# Changing an antibody Fv against PqqD, design by design

Our target was coenzyme PQQ synthesis protein D (PqqD) from Clostridium, a small protein involved in making the cofactor PQQ. The site spanned a strand, neighbouring loops and a helical face bearing both acidic and hydrophobic side chains.

The target sequence: MEFQNQQLVKWECNNWYIREDKLIQICTQDGGSVILNPVFSNIWVNINYEITLEELWNKVKDSVTWNQFENTIEELKLYNLIYIIDVEDEFNLIFG

The starting Fv: VH: QVQLVQSGAELKKPGSSVKVSCKASGYFSKHSAINWVKQAPGQGLEWIGRISHNSGMLHYNQDFKDKATLTVDKSTNTAYMELSSLRSEDTAVYYCARSEKPTLVDWGQGTLVTVSS VL: DIQMTQSPSTLSASVGDRVTITCKASENVNNRLSWYQQKPGKAPKLLIYGASSLHTGVPSRFSGSGSGTDFTLTISSLQPDDFATYYCGQDGGSPYTFGQGTKVEVK

Structure prediction before any mutation:
Amino acid sequence: MEFQNQQLVKWECNNWYIREDKLIQICTQDGGSVILNPVFSNIWVNINYEITLEELWNKVKDSVTWNQFENTIEELKLYNLIYIIDVEDEFNLIFG
Amino acid sequence: QVQLVQSGAELKKPGSSVKVSCKASGYFSKHSAINWVKQAPGQGLEWIGRISHNSGMLHYNQDFKDKATLTVDKSTNTAYMELSSLRSEDTAVYYCARSEKPTLVDWGQGTLVTVSS
Amino acid sequence: DIQMTQSPSTLSASVGDRVTITCKASENVNNRLSWYQQKPGKAPKLLIYGASSLHTGVPSRFSGSGSGTDFTLTISSLQPDDFATYYCGQDGGSPYTFGQGTKVEVK
């Protein structure tokens, strides 16, 4: 994962809460229930609706390794819990 | 090639619980997950949920969130599904299945759980 | 939940017949559609993934087509080993859902 272009990470699902065990539970639009592990939960809350990938890494780098960060982003994207958009692509959607 | 071997058939009374194991052998990618699927007698397939092999991230079908508990023991490469408060409607063959991107690819042989008075 | 509806529920066919099974999703599944074969007492076996990609080791007489909400499994020349129940399943949405099955039996 490289930061050559600015990429925005956005929550795909905004319906979530912090469980009593401090893990994040996400209620997907289709009724699914997703429970994140502690590393994923930490990264998830720091997205705060949207954030650049570089800024997100800078917020969590003292608590997670790069490998943990990369795996988290890849898995959250795989299951459509987040999406990533190039800043250039978002510009094109607004002004194209 | 991944192989999934499940624990043997169970005969249970209503109100009890059961824990089905699914031992995996072969290579799992970092994005592999173990899924659980119910097939009641003469019925089709119903997805229960999955647990990610590497991360332990859980995803439950709404219909099973109060019935099933999924865990994984990475040291033995074994996934588990526990079914609680068993009722006659829980009588079924239960399959574990490995997903990859996230297609269900490799399936265990199934475990018959019978709940009867 | 995304509902998956298969047609027909039961199909009588002879060896050598061309067999077509359809699967309709209640909403777009982004081609996240798989086909499975299940014989009595056995686990499902993956045949087709991504609507049209043939899984390793599956005979070429099996093919998948369709997109969006409408999908088809075709067996070009039915063999004795092909009498089974067939399921479509989607993983484009959550939860994963399956069709009710199509039993292909001897005519």

Every structure and outcome here came from a computer prediction of the interface, and none was measured. Each design was built on, and compared with, the best one so far, the reference. Numbering runs sequentially along each chain, without an antibody scheme. Binder residues carry VH or VL, and all others are the target's.

## 1. VH p.Leu58Phe

VH Leu58, in CDR-H2, paired its backbone with Ile35 and leaned against that residue. In the phenylalanine variant, predicted recognition of the target was far poorer. No reliable pose emerged, so we could only suspect that the ring fitted badly beside the strand.

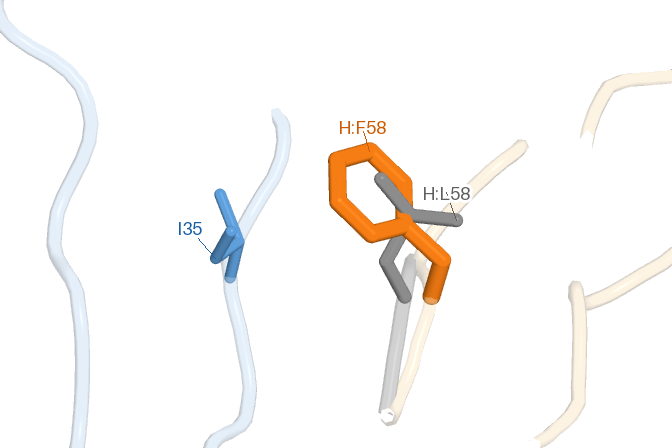
VH p.Leu58Phe near Ile35, with the old side chain gray, the new one orange and target residues blue. Here and below, any dashes link polar atoms that lie close in one sampled model; some don't hold up in repeat predictions, and the text doesn't count them.

## 2. VH p.Ser52Thr + p.Leu58Ile

VH Ser52 hydrogen-bonded to Glu75, while VH Leu58 held Ile35. From what the model said, this pair likely diminished binding greatly. Threonine kept the Glu75 bond. Isoleucine kept the backbone pairing but no longer nestled against Ile35, a possible cost that this design could not isolate.

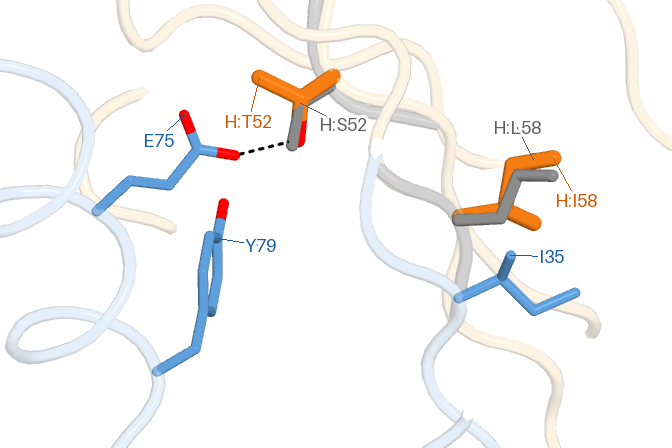
VH p.Ser52Thr + p.Leu58Ile with Ile35, Glu75 and Tyr79.

## 3. VH p.Ser52Met

This change replaced the serine bonded to Glu75. A note on methionine here: predicted binding went down sharply. The model could not place the Fv with confidence. Losing the hydroxyl may have mattered in this reference.

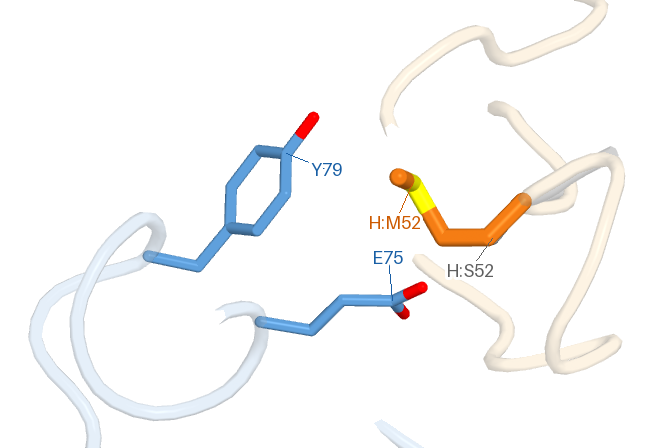
VH p.Ser52Met with Glu75 and Tyr79.

## 4. VH p.Leu58Asp

Here the leucine against Ile35 gave way to an acid. It seemed that aspartate, placed in the reference, was highly unfavorable to predicted binding. The pose was uncertain, but a short, charged side chain was plausibly a poor partner for hydrophobic Ile35.

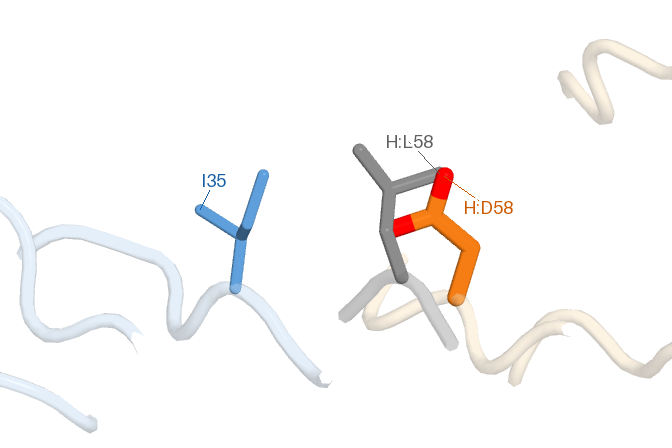
VH p.Leu58Asp beside Ile35.

## 5. VH p.Gly56Thr + VL p.Arg32Lys + VL p.Pro95Arg

VH Gly56 and VL Arg32 had no lasting target contacts, and VL Pro95 only grazed Asp30. The three together: a better predicted binder, and our new reference.

VH Thr56 paired backbones with Asn37 and rested against Phe40, apparently taking over from VH Ser55, while VH Ser52 lost its Glu75 bond. VL Arg95 reached Asp30 and Gly31, bringing positive charge to an acidic loop. VL Lys32 stayed clear. Either new foothold could have helped.

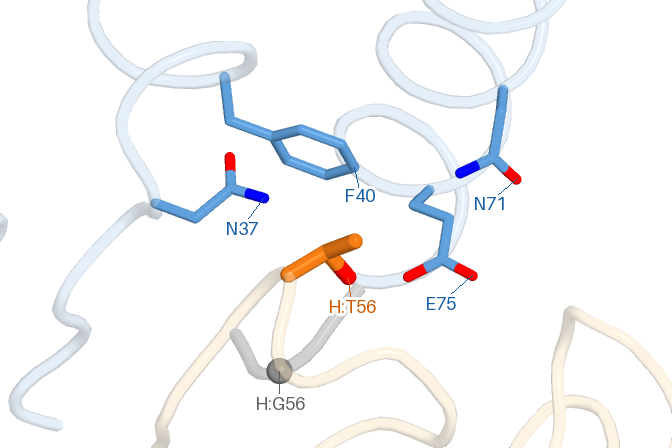
VH p.Gly56Thr with Asn37, Phe40, Asn71 and Glu75.

## 6. VL p.Gly92Asp + p.Ser94Thr

In CDR-L3, VL Gly92 made a backbone hydrogen bond to Asn80, and VL Ser94 bonded to Thr28 and Asp30. All told, this variant was predicted to bind more strongly, and it became the reference.

VL Asp92 kept the Asn80 bond. VL Thr94 traded its hydrogen bonds for packing against Thr28 and Val34, which its extra methyl probably suited. VH Lys101 also settled against Leu78 and Tyr79. Neither change could claim sole credit.

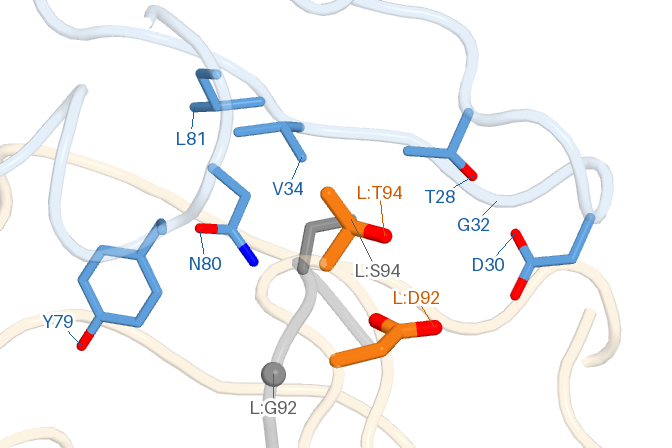
VL p.Gly92Asp + p.Ser94Thr with Thr28, Asp30, Val34 and Asn80.

## 7. VH p.Arg50Ile + p.Thr56Phe

VH Arg50 lay against Tyr79, and VH Thr56 engaged Asn37, Phe40 and Glu75. In this variant, modelled recognition was much poorer, with no trustworthy pose. Isoleucine may have fallen short of Tyr79, or the new ring may have crowded Phe40.

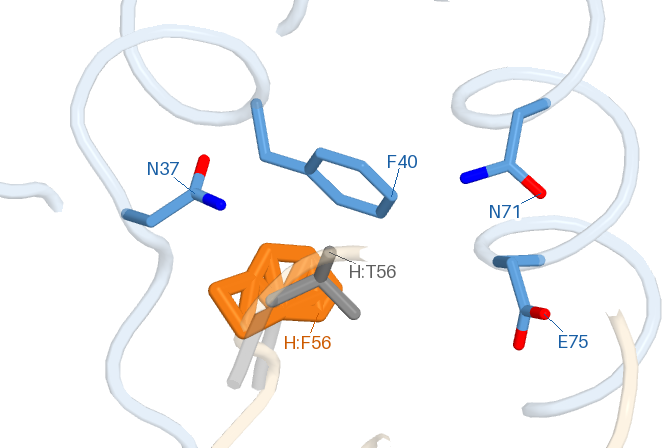
VH p.Thr56Phe with Asn37, Phe40, Asn71 and Glu75.

## 8. VH p.Ser55Pro + VL p.Gly93Asp

VH Ser55 now only brushed Asn37, as VL Gly93 did Tyr79 and Asn80. According to the model, these changes likely weakened binding severely. No dependable pose resulted. Proline may have distorted CDR-H2, or aspartate may have sat badly near the acidic site.

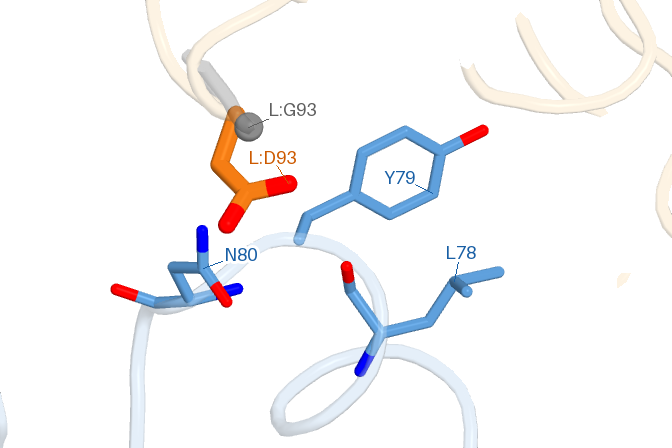
VL p.Gly93Asp, laid onto the reference pose, with Leu78, Tyr79 and Asn80.

## 9. VL p.Asp92Glu + p.Arg95Glu

VL Asp92 held Asn80 through a backbone bond, and VL Arg95 by now formed a salt bridge with Asp30. With two glutamates, predicted binding went down steeply. The Asn80 bond survived, but VL Glu95, despite bonding to the Gly32 backbone, put negative charge beside Asp30. Repulsion was the likeliest explanation.

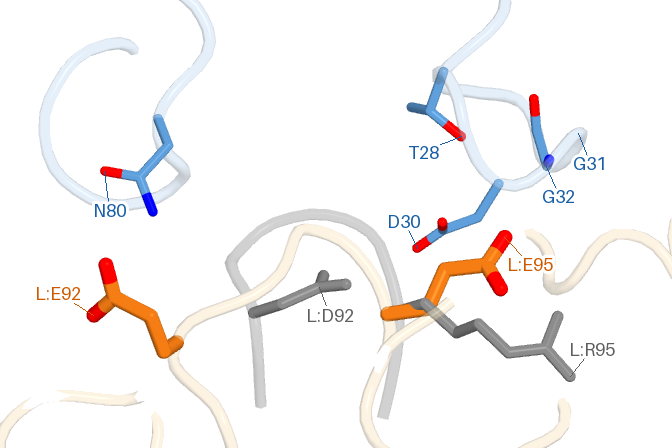
VL p.Asp92Glu + p.Arg95Glu with Asp30, Gly32 and Asn80.

## 10. VH p.Ser52Phe + p.Thr56Val + p.Leu58Val

VH Ser52 skimmed Glu75, VH Thr56 engaged Asn37, Phe40 and Glu75, and VH Leu58 held Ile35. This trio seemed roughly inconsequential for predicted binding, so the reference stayed.

Both valines kept their backbone pairings but gave up the Glu75 bond and the Ile35 packing, respectively. The phenylalanine met Tyr79, perhaps offsetting those losses.

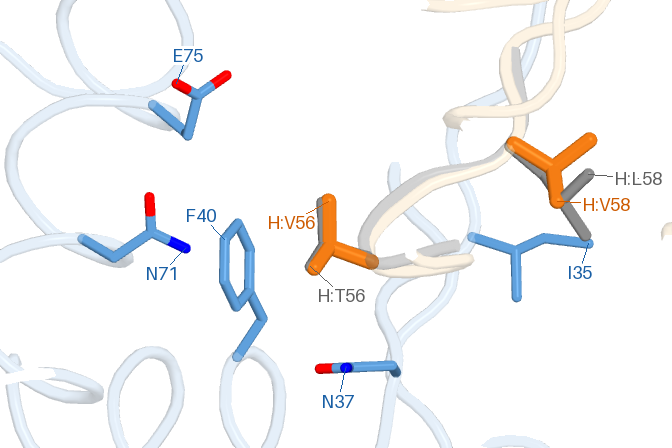
VH p.Thr56Val + p.Leu58Val with Ile35, Asn37, Phe40 and Glu75.

## 11. VL p.Gly93Ala + p.Thr94Arg

VL Gly93 hovered by Tyr79 and Asn80, and VL Thr94 sat against Thr28 and Val34. This pair: a far worse binder in the prediction. Alanine touched Tyr79, but arginine left the threonine's partners for Asn80. That small patch probably preferred a compact side chain.

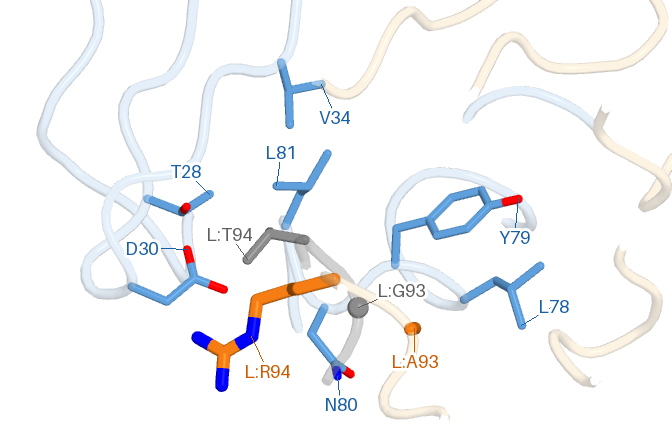
VL p.Gly93Ala + p.Thr94Arg with Thr28, Val34, Tyr79 and Asn80.

## 12. VL p.Gly93Phe

The same glycine at the edge of Tyr79 and Asn80 was now changed alone. All told, the variant was expected to bind much more weakly. The ring met Asp30 and Asn80, polar company that perhaps suited it poorly, and VH Lys65 lost its bond to the Gly31 backbone.

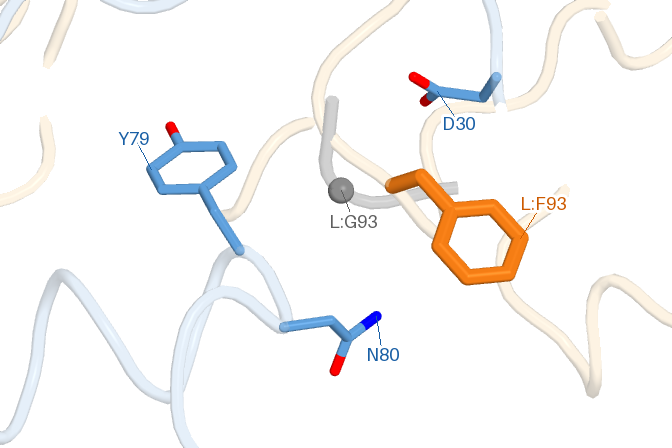
VL p.Gly93Phe with Asp30, Tyr79 and Asn80.

## 13. VH p.Ser52Thr

In this reference, VH Ser52 had only a faint contact with Glu75. In the threonine variant, predicted recognition was better, and we carried it forward.

Threonine reached Tyr79, probably helped by its added methyl, while VH His31 replaced VH Thr56 in bonding to Glu75. This cast suspicion on the isoleucine in design 2, although the reference had changed since then.

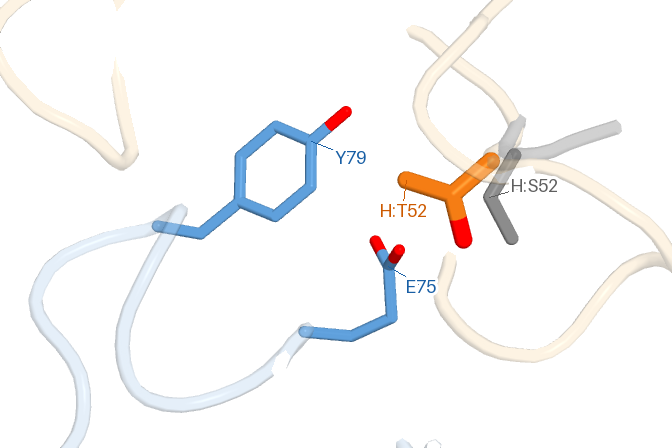
VH p.Ser52Thr with Glu75 and Tyr79.

## 14. VH p.His31Met + p.Ser55Thr + p.Leu58Glu

VH His31 bonded to Glu75 and contacted Leu78, VH Ser55 brushed Asn37, and VH Leu58 held Ile35. From what the model said, the combination likely diminished binding.

Methionine lay along Glu74, Glu75 and Leu78 without the hydrogen bond, and glutamate kept both Ile35 contacts. VH Thr55 engaged Asn37, Phe40 and Glu75, while VH Thr56 let go of the first two. That exchange, or the added acid, may have been costly.

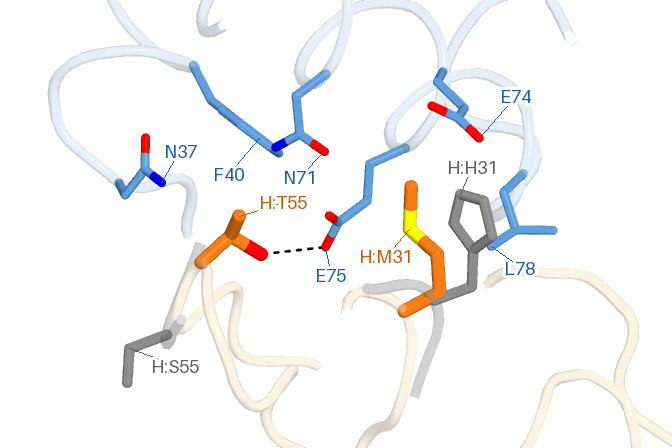
VH p.His31Met + p.Ser55Thr with Asn37, Phe40, Glu75 and Leu78.

## 15. VL p.Gly93Arg

VL Gly93 still just skirted Tyr79 and Asn80. A note on arginine here: predicted binding stayed about put, and so did the reference. The side chain reached Asp30 as other contacts reshuffled. Bulk was evidently allowable, perhaps when flexible and positively charged.

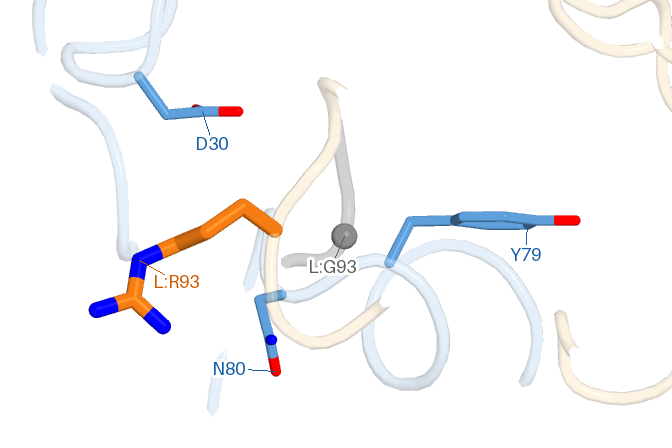
VL p.Gly93Arg with Asp30, Tyr79 and Asn80.

## 16. VH p.Lys101Arg

VH Lys101, in CDR-H3, bonded to the Leu78 backbone and lay across Leu78 and Tyr79. Arginine seemed essentially inconsequential for predicted binding and was not kept. It made the same contacts, suggesting that either long, basic side chain served.

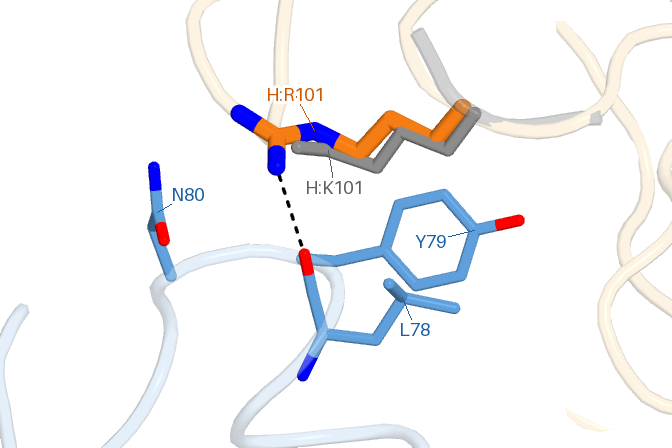
VH p.Lys101Arg with Leu78, Tyr79 and Asn80.

## 17. VH p.Thr52Met + p.Thr56Ile

VH Thr52 rested against Tyr79, and VH Thr56 held Asn37 and Phe40. These two changes: a much worse predicted binder. Both residues kept those contacts and isoleucine added Glu75, although VH Lys101 lost its Leu78 bond. The contacts did not explain so large a drop.

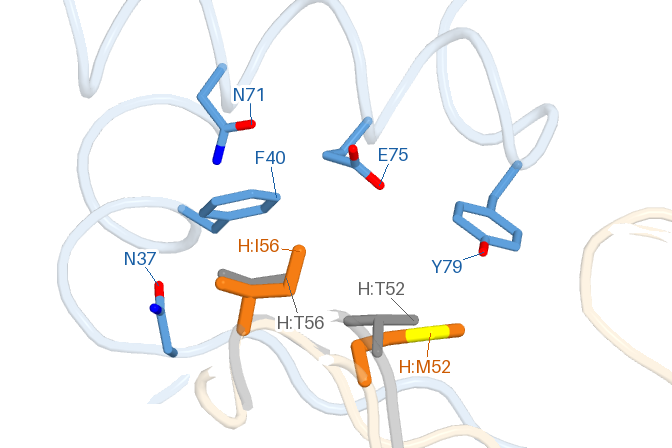
VH p.Thr52Met + p.Thr56Ile with Asn37, Phe40, Glu75 and Tyr79.

## 18. VH p.His31Phe

VH His31, in CDR-H1, bonded to Glu75 and leaned against Leu78. All told, the variant was predicted to bind about the same, and the reference stood. Phenylalanine kept the Leu78 contact, and VH Thr56 picked up the Glu75 bond, which may have compensated.

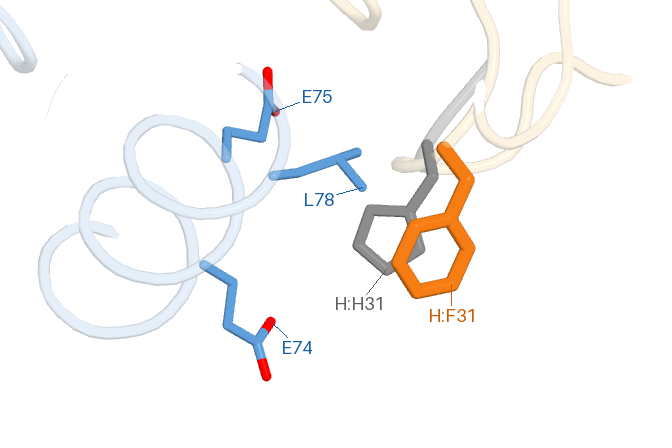
VH p.His31Phe with Glu74, Glu75 and Leu78.

## What the predictions favored

Design 13 was the best overall, with a confidently modelled interface and far better predicted binding than the start. It carried VH p.Ser52Thr + p.Gly56Thr and VL p.Arg32Lys + p.Gly92Asp + p.Ser94Thr + p.Pro95Arg.

Its sequence: VH: QVQLVQSGAELKKPGSSVKVSCKASGYFSKHSAINWVKQAPGQGLEWIGRITHNSTMLHYNQDFKDKATLTVDKSTNTAYMELSSLRSEDTAVYYCARSEKPTLVDWGQGTLVTVSS VL: DIQMTQSPSTLSASVGDRVTITCKASENVNNKLSWYQQKPGKAPKLLIYGASSLHTGVPSRFSGSGSGTDFTLTISSLQPDDFATYYCGQDDGTRYTFGQGTKVEVK

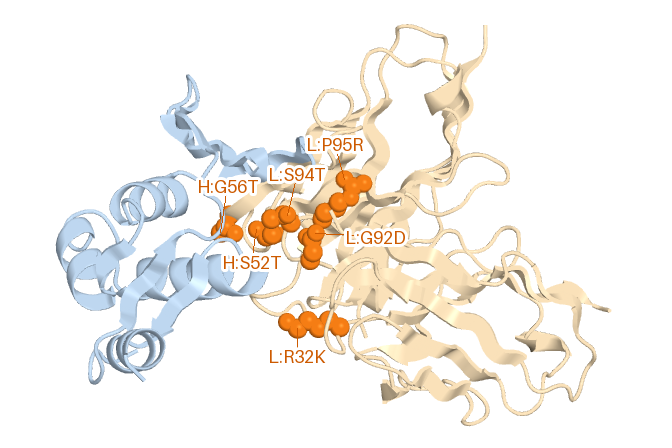
The final complex, with the target pale blue, the binder pale orange and side chains differing from the start as orange spheres.

The predictions favored backbone pairing from VH Thr56, VH Leu58 and VH Tyr60 to Asn37, Ile35 and Ser33, with VH Met57 covering Leu36, Phe40 and Tyr79. Around Tyr79 gathered VH Arg50, VH Thr52, VH His59 and a long, basic residue at VH 101. Compact threonines suited VH 52, VH 56 and VL 94, and either ring tried at VH 31 served against Leu78. Positive charges met the target's acids, VH Lys30 at Glu74 and VL Arg95 at Asp30.

The predictions argued against an acid facing Asp30, methionine at VH 52, phenylalanine or aspartate at VH 58, and phenylalanine at VL 93. Larger residues at VH 56 and VL 94 also looked risky, though they were only tried alongside other changes.